The target is the cell division protein ZapA from Membranihabitans.

Target sequence: MSDRDTKSLKVVIGGVNIPVKVHESEADQIHDISAKINTTLKDIQIRYPDKKLEEALAMTVLSLMVQKETETQVFPGEDELMDSFDQVDDLLDKLLQ

Starting antibody Fv, with VH and VL each numbered sequentially: VH: QVQLQESGPGLVAPSQSLSITCTVSGFSLVFPEDNWVRQPPGKGLEWLGMINFFDSTHYNSALKSRLSISKDNSKSQVFLKMNSLHTDDTARYYCARFYLIFKAYWGQGTTLTVSS VL: DIVLTQSPASLSASVGETVTITCRASGNIEGFLAWYQQKQGKSPQLLVYYASNLADGVPSRFSGSGSGTQYSLKINSLQPDDFGSYYCQHLYSLPYTFGGGTKLEIK

Folding the sequences together gives this model.
Amino acid sequence: MSDRDTKSLKVVIGGVNIPVKVHESEADQIHDISAKINTTLKDIQIRYPDKKLEEALAMTVLSLMVQKETETQVFPGEDELMDSFDQVDDLLDKLLQ
Amino acid sequence: QVQLQESGPGLVAPSQSLSITCTVSGFSLVFPEDNWVRQPPGKGLEWLGMINFFDSTHYNSALKSRLSISKDNSKSQVFLKMNSLHTDDTARYYCARFYLIFKAYWGQGTTLTVSS
Amino acid sequence: DIVLTQSPASLSASVGETVTITCRASGNIEGFLAWYQQKQGKSPQLLVYYASNLADGVPSRFSGSGSGTQYSLKINSLQPDDFGSYYCQHLYSLPYTFGGGTKLEIK
Repeated sequence: MSDRDTKSLKVVIGGVNIPVKVHESEADQIHDISAKINTTLKDIQIRYPDKKLEEALAMTVLSLMVQKETETQVFPGEDELMDSFDQVDDLLDKLLQ
Repeated sequence: QVQLQESGPGLVAPSQSLSITCTVSGFSLVFPEDNWVRQPPGKGLEWLGMINFFDSTHYNSALKSRLSISKDNSKSQVFLKMNSLHTDDTARYYCARFYLIFKAYWGQGTTLTVSS
Repeated sequence: DIVLTQSPASLSASVGETVTITCRASGNIEGFLAWYQQKQGKSPQLLVYYASNLADGVPSRFSGSGSGTQYSLKINSLQPDDFGSYYCQHLYSLPYTFGGGTKLEIK
């Protein structure tokens, strides 16, 4: 499909405006994704108020990625699952050192 | 699936102490928070306290002087201790593992009777 | 501490009816509310998280709504299996208190 049906959105995550271009049919999905990220971030900030924003964001990414991997109806191969966990582990090691 | 099972003494005399062990099995999501909840016979649920992923503990303020929560990650166990038991501490005691607001897994509960 | 006031305390309804249970918070909990079902002799089971999201495996005849201090659980087309007790719990601030419960009896 062509770029002619794209829409410019401002997505707010953790108080940060992120401009994105998406197909018009995907705009609602992008808003739903951003809402889930912000809800997860808020939940973590309420539960762990001593964590800085960067730590809370890293915990948010980890939580959402692990949740996605355990909730897919498609059974990914072990390699895909291990790759996702490795990426998240690397991020956590950098942020929690 | 995550499964939780409580193990406790069943019957304890007043003024003594309660120790309950929660054993957790199954694969884990991240940042678990382990909660203790009790329910007296015929009554509602009462939150007792929790231990979070970073080992911080928080307690029901009315009971905090009598409560202690700890865990042993190597054994996948969470512990509740309650001192100075009264007969109105008679209840079913549950452990529950929360993963943020999205998931909650409960054990079957174990009954404590405080009686002479 | 935030206090949750559930109403009604008990409720009788027939199969096929629609019922609504309410939970009022003493302060703004910003949607950080869960609903649980507890069948007789069983442990609580999560029905709704973050005020309006159905937990895995929960039938669509259950729905949650609300914001701020006012929240509701609605059960459409009651089934015999819906008999039991219902609790709200907030996860906005410590302590994570529960509502007093609602006992639903099906007639």

All structures and changes in binding described here are predictions, not measurements.

Step 1 mutates VH phenylalanine 102 to tyrosine and VL tyrosine 92 to phenylalanine. The variant is predicted to bind better than the starting design. VH Phe102 rests against target Thr40; tyrosine keeps that contact, adds a hydrogen bond to the threonine and reaches target Lys36. VL residue 92 meets target Ile46 with either ring. Elsewhere, VH Phe27, Phe31 and Phe54 gain nonpolar contacts. The new hydrogen bond is a plausible contributor, although this step cannot separate the mutations. Both are carried forward as the running best.

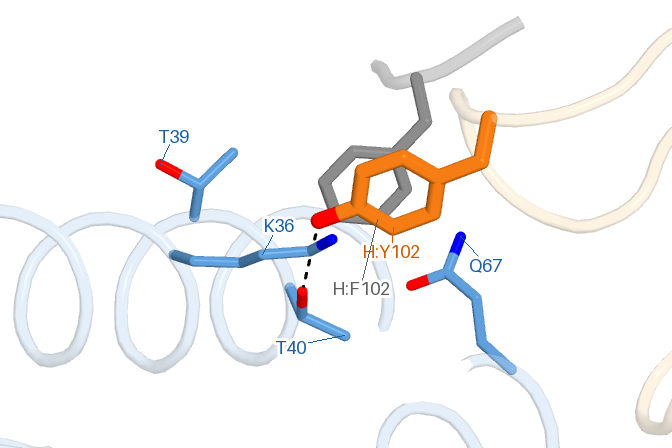
VH phenylalanine 102 (gray) to tyrosine (orange), with target Lys36, Thr39, Thr40 and Gln67 in blue. These views use one predicted model apiece and draw its polar contacts as dashes; the text goes by what most predictions agree on, which may be fewer bonds.

Step 2 changes VH leucine 29 to phenylalanine, which is neutral for predicted affinity. Leucine touches target Thr70, whereas the larger ring finds no stable partner, suggesting that this contact contributes little. Leucine stays.

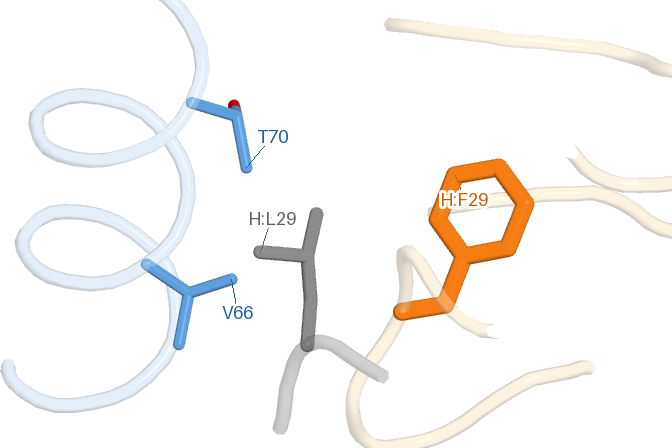
VH leucine 29 to phenylalanine, with target Val66 and Thr70.

Step 3 combines VH phenylalanine 54 to tryptophan with VH isoleucine 101 to tyrosine. The net result is poorer predicted binding. Tryptophan retains target Tyr48, Lys51 and Met59 but loses Leu96. Tyrosine preserves the backbone hydrogen bond to target Asp43 and adds contacts with Thr39 and Thr40. However, the binder shifts, and VH Phe27 leaves target Leu81, Met82 and Phe85. The extra bulk may cost more in overall fit than it gains locally. Neither mutation is kept.

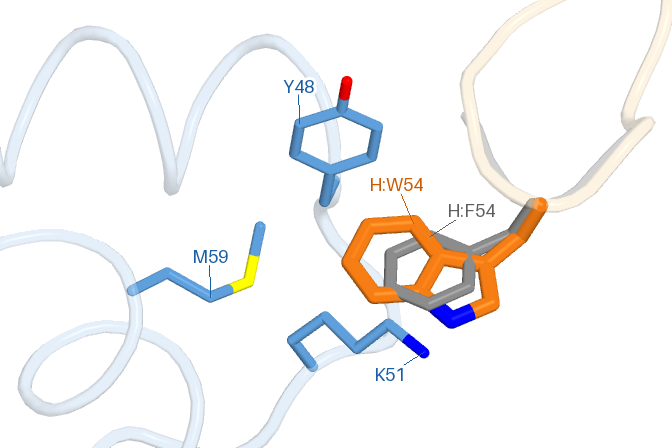
VH phenylalanine 54 to tryptophan, with the old binder laid onto the new pose beside target Tyr48, Lys51 and Met59.

Step 4 pairs VH valine 30 to methionine with VL phenylalanine 92 to valine. Were the binder to adopt both, no change in binding would be expected. VH Val30 contacts target Ser63; methionine adds Leu62, Val66 and a backbone hydrogen bond to Ser63. Meanwhile, VL Val92 only grazes target Ile46, and VH Phe27 again loses its nonpolar partners. Gains and losses may cancel, or each may be small. The running best stands.

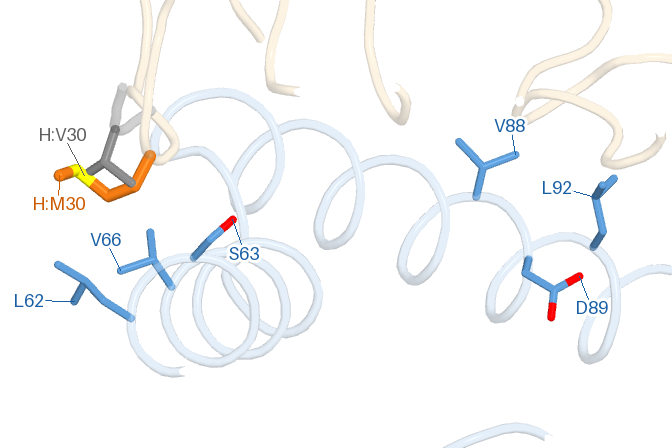
VH valine 30 to methionine, with target residues including Leu62, Ser63 and Val66.

Step 5, VH tyrosine 102 to leucine, compromises predicted affinity. The contacts with target Lys36 and Thr40 disappear, hydrogen bond included, leaving a faint touch on Gln67. New contacts from VL Tyr50 to target Asp43 do not compensate. Leucine probably lacks the reach and the hydroxyl that suit this polar patch, and tyrosine is retained.

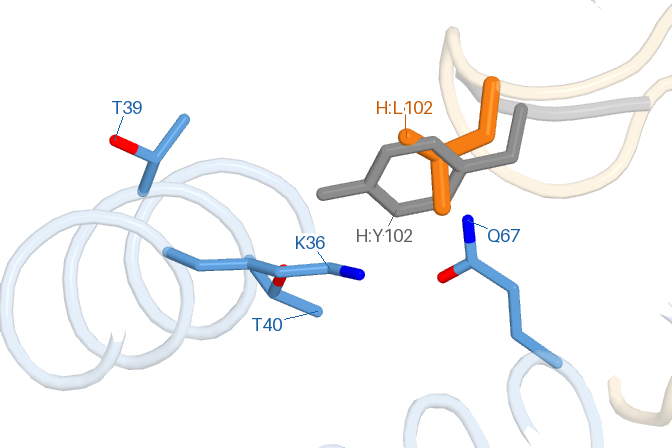
VH tyrosine 102 to leucine, with target Lys36, Thr39, Thr40 and Gln67.

Step 6 mutates VH phenylalanine 27 to leucine and VH isoleucine 101 to leucine. This binder is predicted to underperform the running best. VH Phe27 lies against target Thr70, Leu81, Met82 and Phe85, and leucine holds none of them. VH Leu101 keeps the backbone hydrogen bond to target Asp43 but loses the accompanying packing, and the binder shifts. Removing a broad ring from a largely hydrophobic patch is a likely cost, though either mutation could be responsible. Both are dropped.

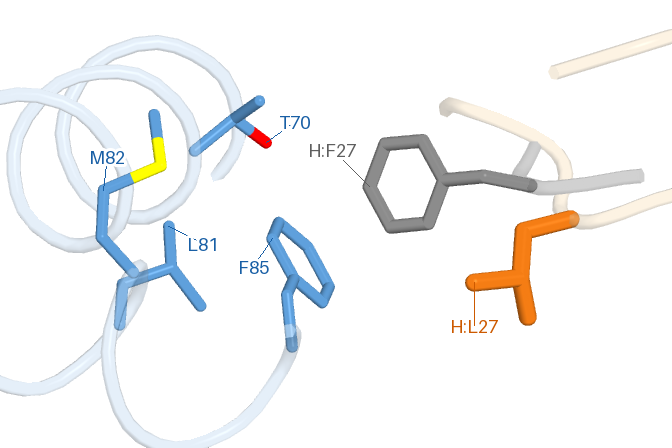
VH phenylalanine 27 to leucine, with target Thr70, Leu81, Met82 and Phe85.

Step 7 makes VL phenylalanine 92 to valine alone. The variant is modelled to be about as good a binder as the running best, which is retained. Contact with target Ile46 fades without evident penalty, so the ring appears dispensable. By comparison, the methionine of step 4 also seems roughly neutral.

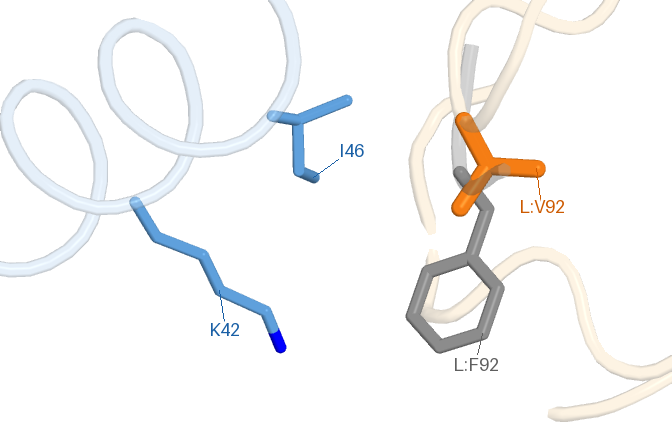
VL phenylalanine 92 to valine, with target Lys42 and Ile46.

Step 8, VL leucine 91 to serine, enhances predicted affinity. Neither side chain does more than brush target Ile46 and Arg47, so direct contacts do not explain the gain. Elsewhere, VL Tyr96 gains a hydrogen bond to target Arg47 and VH Val30 reaches target Phe85. The losses include a hydrogen bond from VH Glu33 to target Tyr48 and a salt bridge from VL Glu30 to target Lys42. The smaller residue may let its neighbours settle around the arginine. Serine joins the running best.

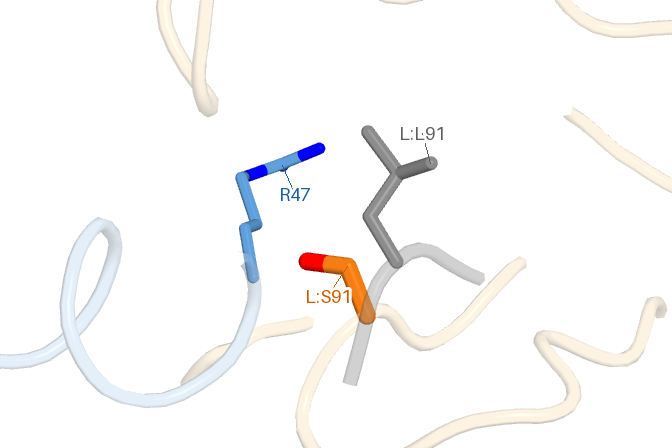
VL leucine 91 to serine, with target Arg47.

Step 9 introduces VH tyrosine 102 to arginine and VL serine 91 to arginine. The upshot is weaker computed binding. VH Arg102 hydrogen bonds to target Thr40, Ser63 and Gln67 but gives up Lys36. VL Arg91 makes a backbone hydrogen bond to target Arg47 while bringing a like charge close to it. That target arginine loses its salt bridge with VH Glu33 and its backbone hydrogen bond with VH Leu100. Repulsion plausibly outweighs the new bonds, although neither mutation is tested alone. Both are discarded.

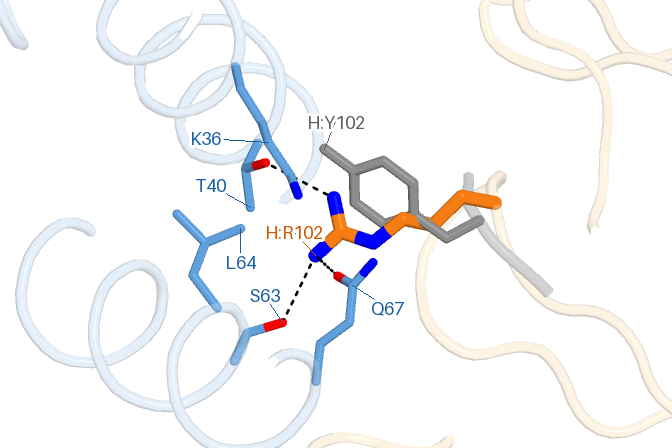
VH tyrosine 102 to arginine, with target Lys36, Thr40, Ser63, Leu64 and Gln67.

Step 10 combines VH asparagine 52 to glycine with VL phenylalanine 32 to arginine. Adopting them would bring a large predicted loss of binding. Glycine gives up most of the contact with target Tyr48. The ring of VL Phe32 spans target Lys42, Asp43 and Ile46; arginine instead forms a salt bridge with Asp43 and a hydrogen bond to the Thr39 backbone, but sits near positively charged Lys42. VH Phe53 and Leu100 also lose contacts. The new polar bonds seem a poor exchange for the lost packing, and the pair is rejected.

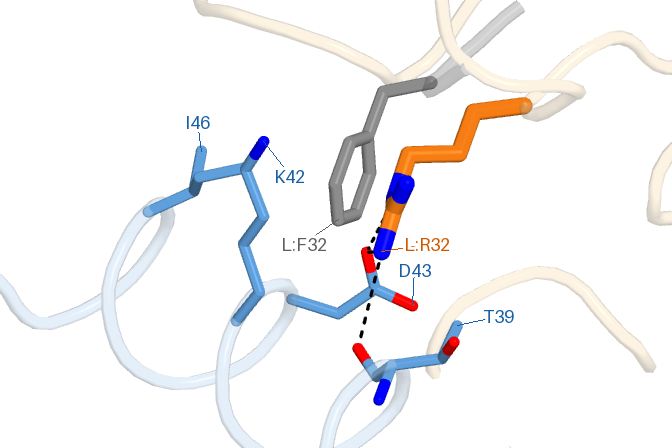
VL phenylalanine 32 to arginine, with target Thr39, Lys42, Asp43 and Ile46.

Step 11, VH leucine 100 to tyrosine, severely compromises predicted affinity. In the third VH binding loop, leucine fits against target Asp43 and Ile44. Tyrosine keeps Ile44 and the backbone hydrogen bond to target Arg47, and even bonds to Ser63, but leaves Asp43, while VH Val30 loses target Phe85. These changes hardly explain so large a drop; perhaps the site accommodates a long, rigid ring poorly. Leucine stays.

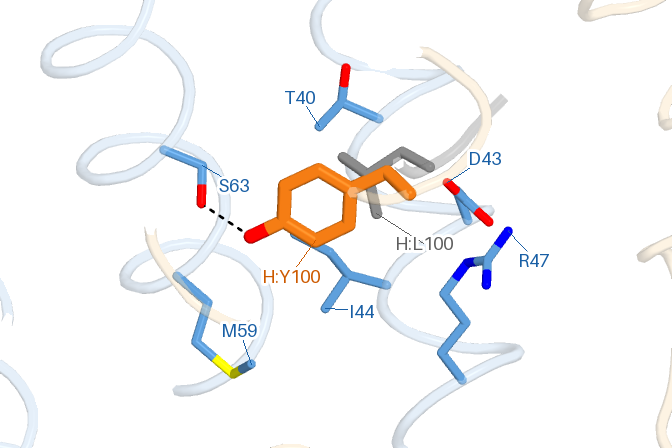
VH leucine 100 to tyrosine, with target residues including Asp43, Ile44, Arg47 and Ser63.

Step 12 changes VH serine 28 to aspartate, and the binder is expected to match the running best. Serine skims target Phe85, and aspartate skims Thr70 as well. The position seems too peripheral for the charge to matter, and serine is kept.

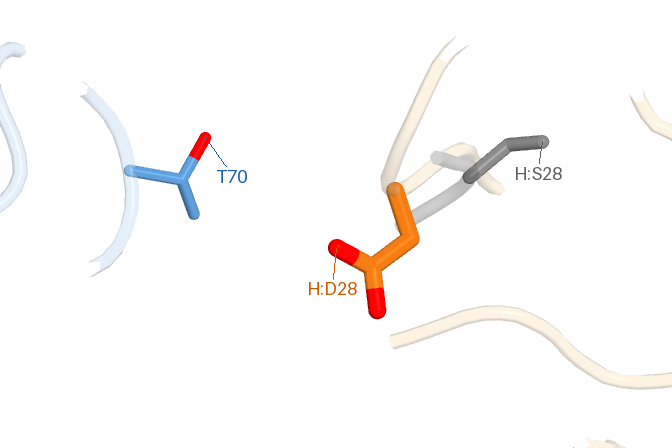
VH serine 28 to aspartate, with target Thr70.

Step 13 mutates VL phenylalanine 92 to leucine. The variant is predicted to bind about as well as the running best. Both side chains make only glancing contact with target Lys42 and Ile46. VL Glu30 regains its salbridge partner, target Lys42, without apparent benefit, and the mutation is not adopted.

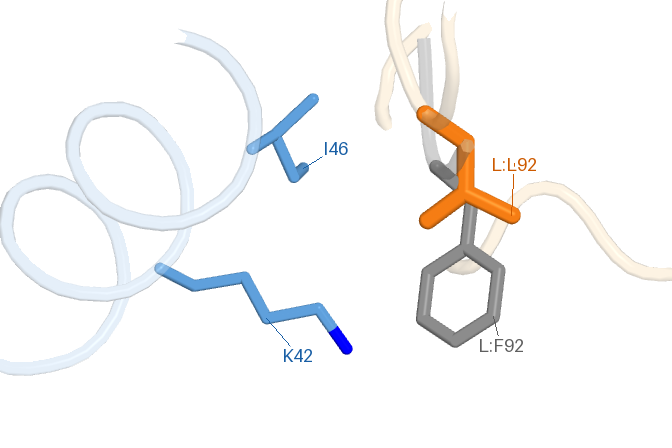
VL phenylalanine 92 to leucine, with target Lys42 and Ile46.

Step 14 returns VL phenylalanine 92 to tyrosine, which is neutral for computed affinity. Contact with target Lys42 and Ile46 remains marginal, and phenylalanine stays. Since this reversal makes little difference, the gain in step 1 probably comes from VH Tyr102.

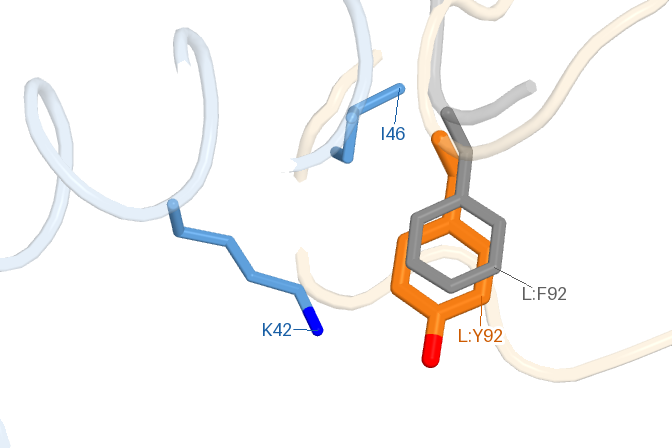
VL phenylalanine 92 to tyrosine, with target Lys42 and Ile46.

Step 15 changes VH asparagine 52 to isoleucine. The result is poorer predicted binding. Both residues lie against target Tyr48, so the contacts offer no explanation. A branched, nonpolar side chain may suit this loop less well than a compact amide. Asparagine is retained.

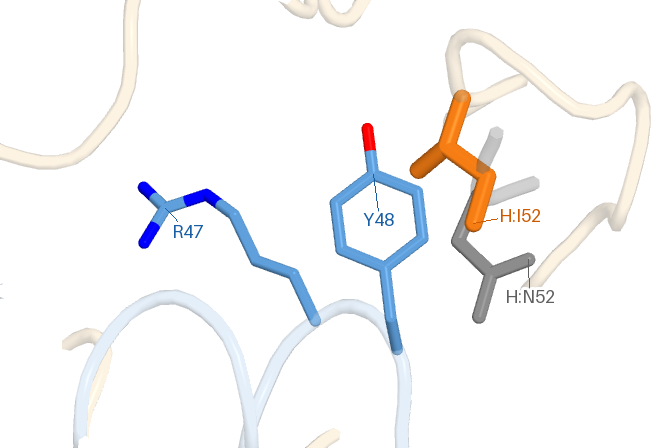
VH asparagine 52 to isoleucine, with target Arg47 and Tyr48.

The best design overall comes from step 8 and carries VH Tyr102, VL Ser91 and VL Phe92. It is predicted to bind far better than the starting design, with moderate confidence in the modelled interface.

Final sequence: VH: QVQLQESGPGLVAPSQSLSITCTVSGFSLVFPEDNWVRQPPGKGLEWLGMINFFDSTHYNSALKSRLSISKDNSKSQVFLKMNSLHTDDTARYYCARFYLIYKAYWGQGTTLTVSS VL: DIVLTQSPASLSASVGETVTITCRASGNIEGFLAWYQQKQGKSPQLLVYYASNLADGVPSRFSGSGSGTQYSLKINSLQPDDFGSYYCQHSFSLPYTFGGGTKLEIK

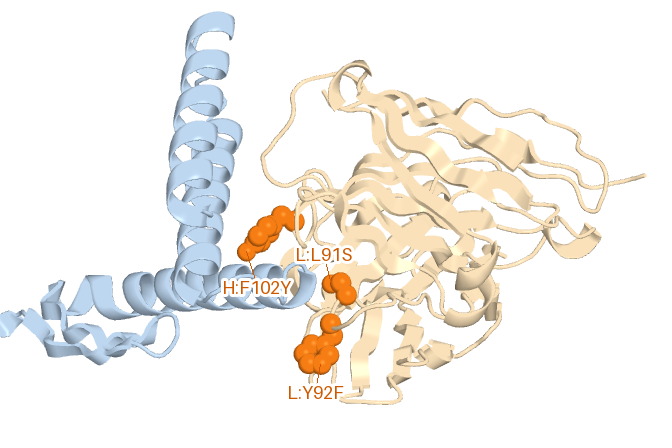
The final complex, with ZapA in pale blue, the binder in pale orange and side chains that differ from the start as orange spheres.

Against ZapA, the predictions favor a core of nonpolar and aromatic contacts: VH Phe27 on target Leu81 and Phe85, VH Phe54 on target Tyr48 and Met59, and VL Phe32 across target Lys42, Asp43 and Ile46, although these three rings are tested only in paired mutations. VH Val30 and Phe31 cover the patch around target Leu62. Single mutations support leucine over tyrosine at VH 100, a compact amide at VH 52, a hydrogen-bonding ring at VH 102 and a small polar residue at VL 91. VL 92 and VH 28 and 29 tolerate the replacements tried.

The predictions also favor preserving the bonds from VH Glu33, VH Leu100 and VL Tyr96 to target Arg47. They argue against positive charge beside target Arg47 or Lys42, against bulk that displaces the binder, and against trading close packing for extra hydrogen bonds.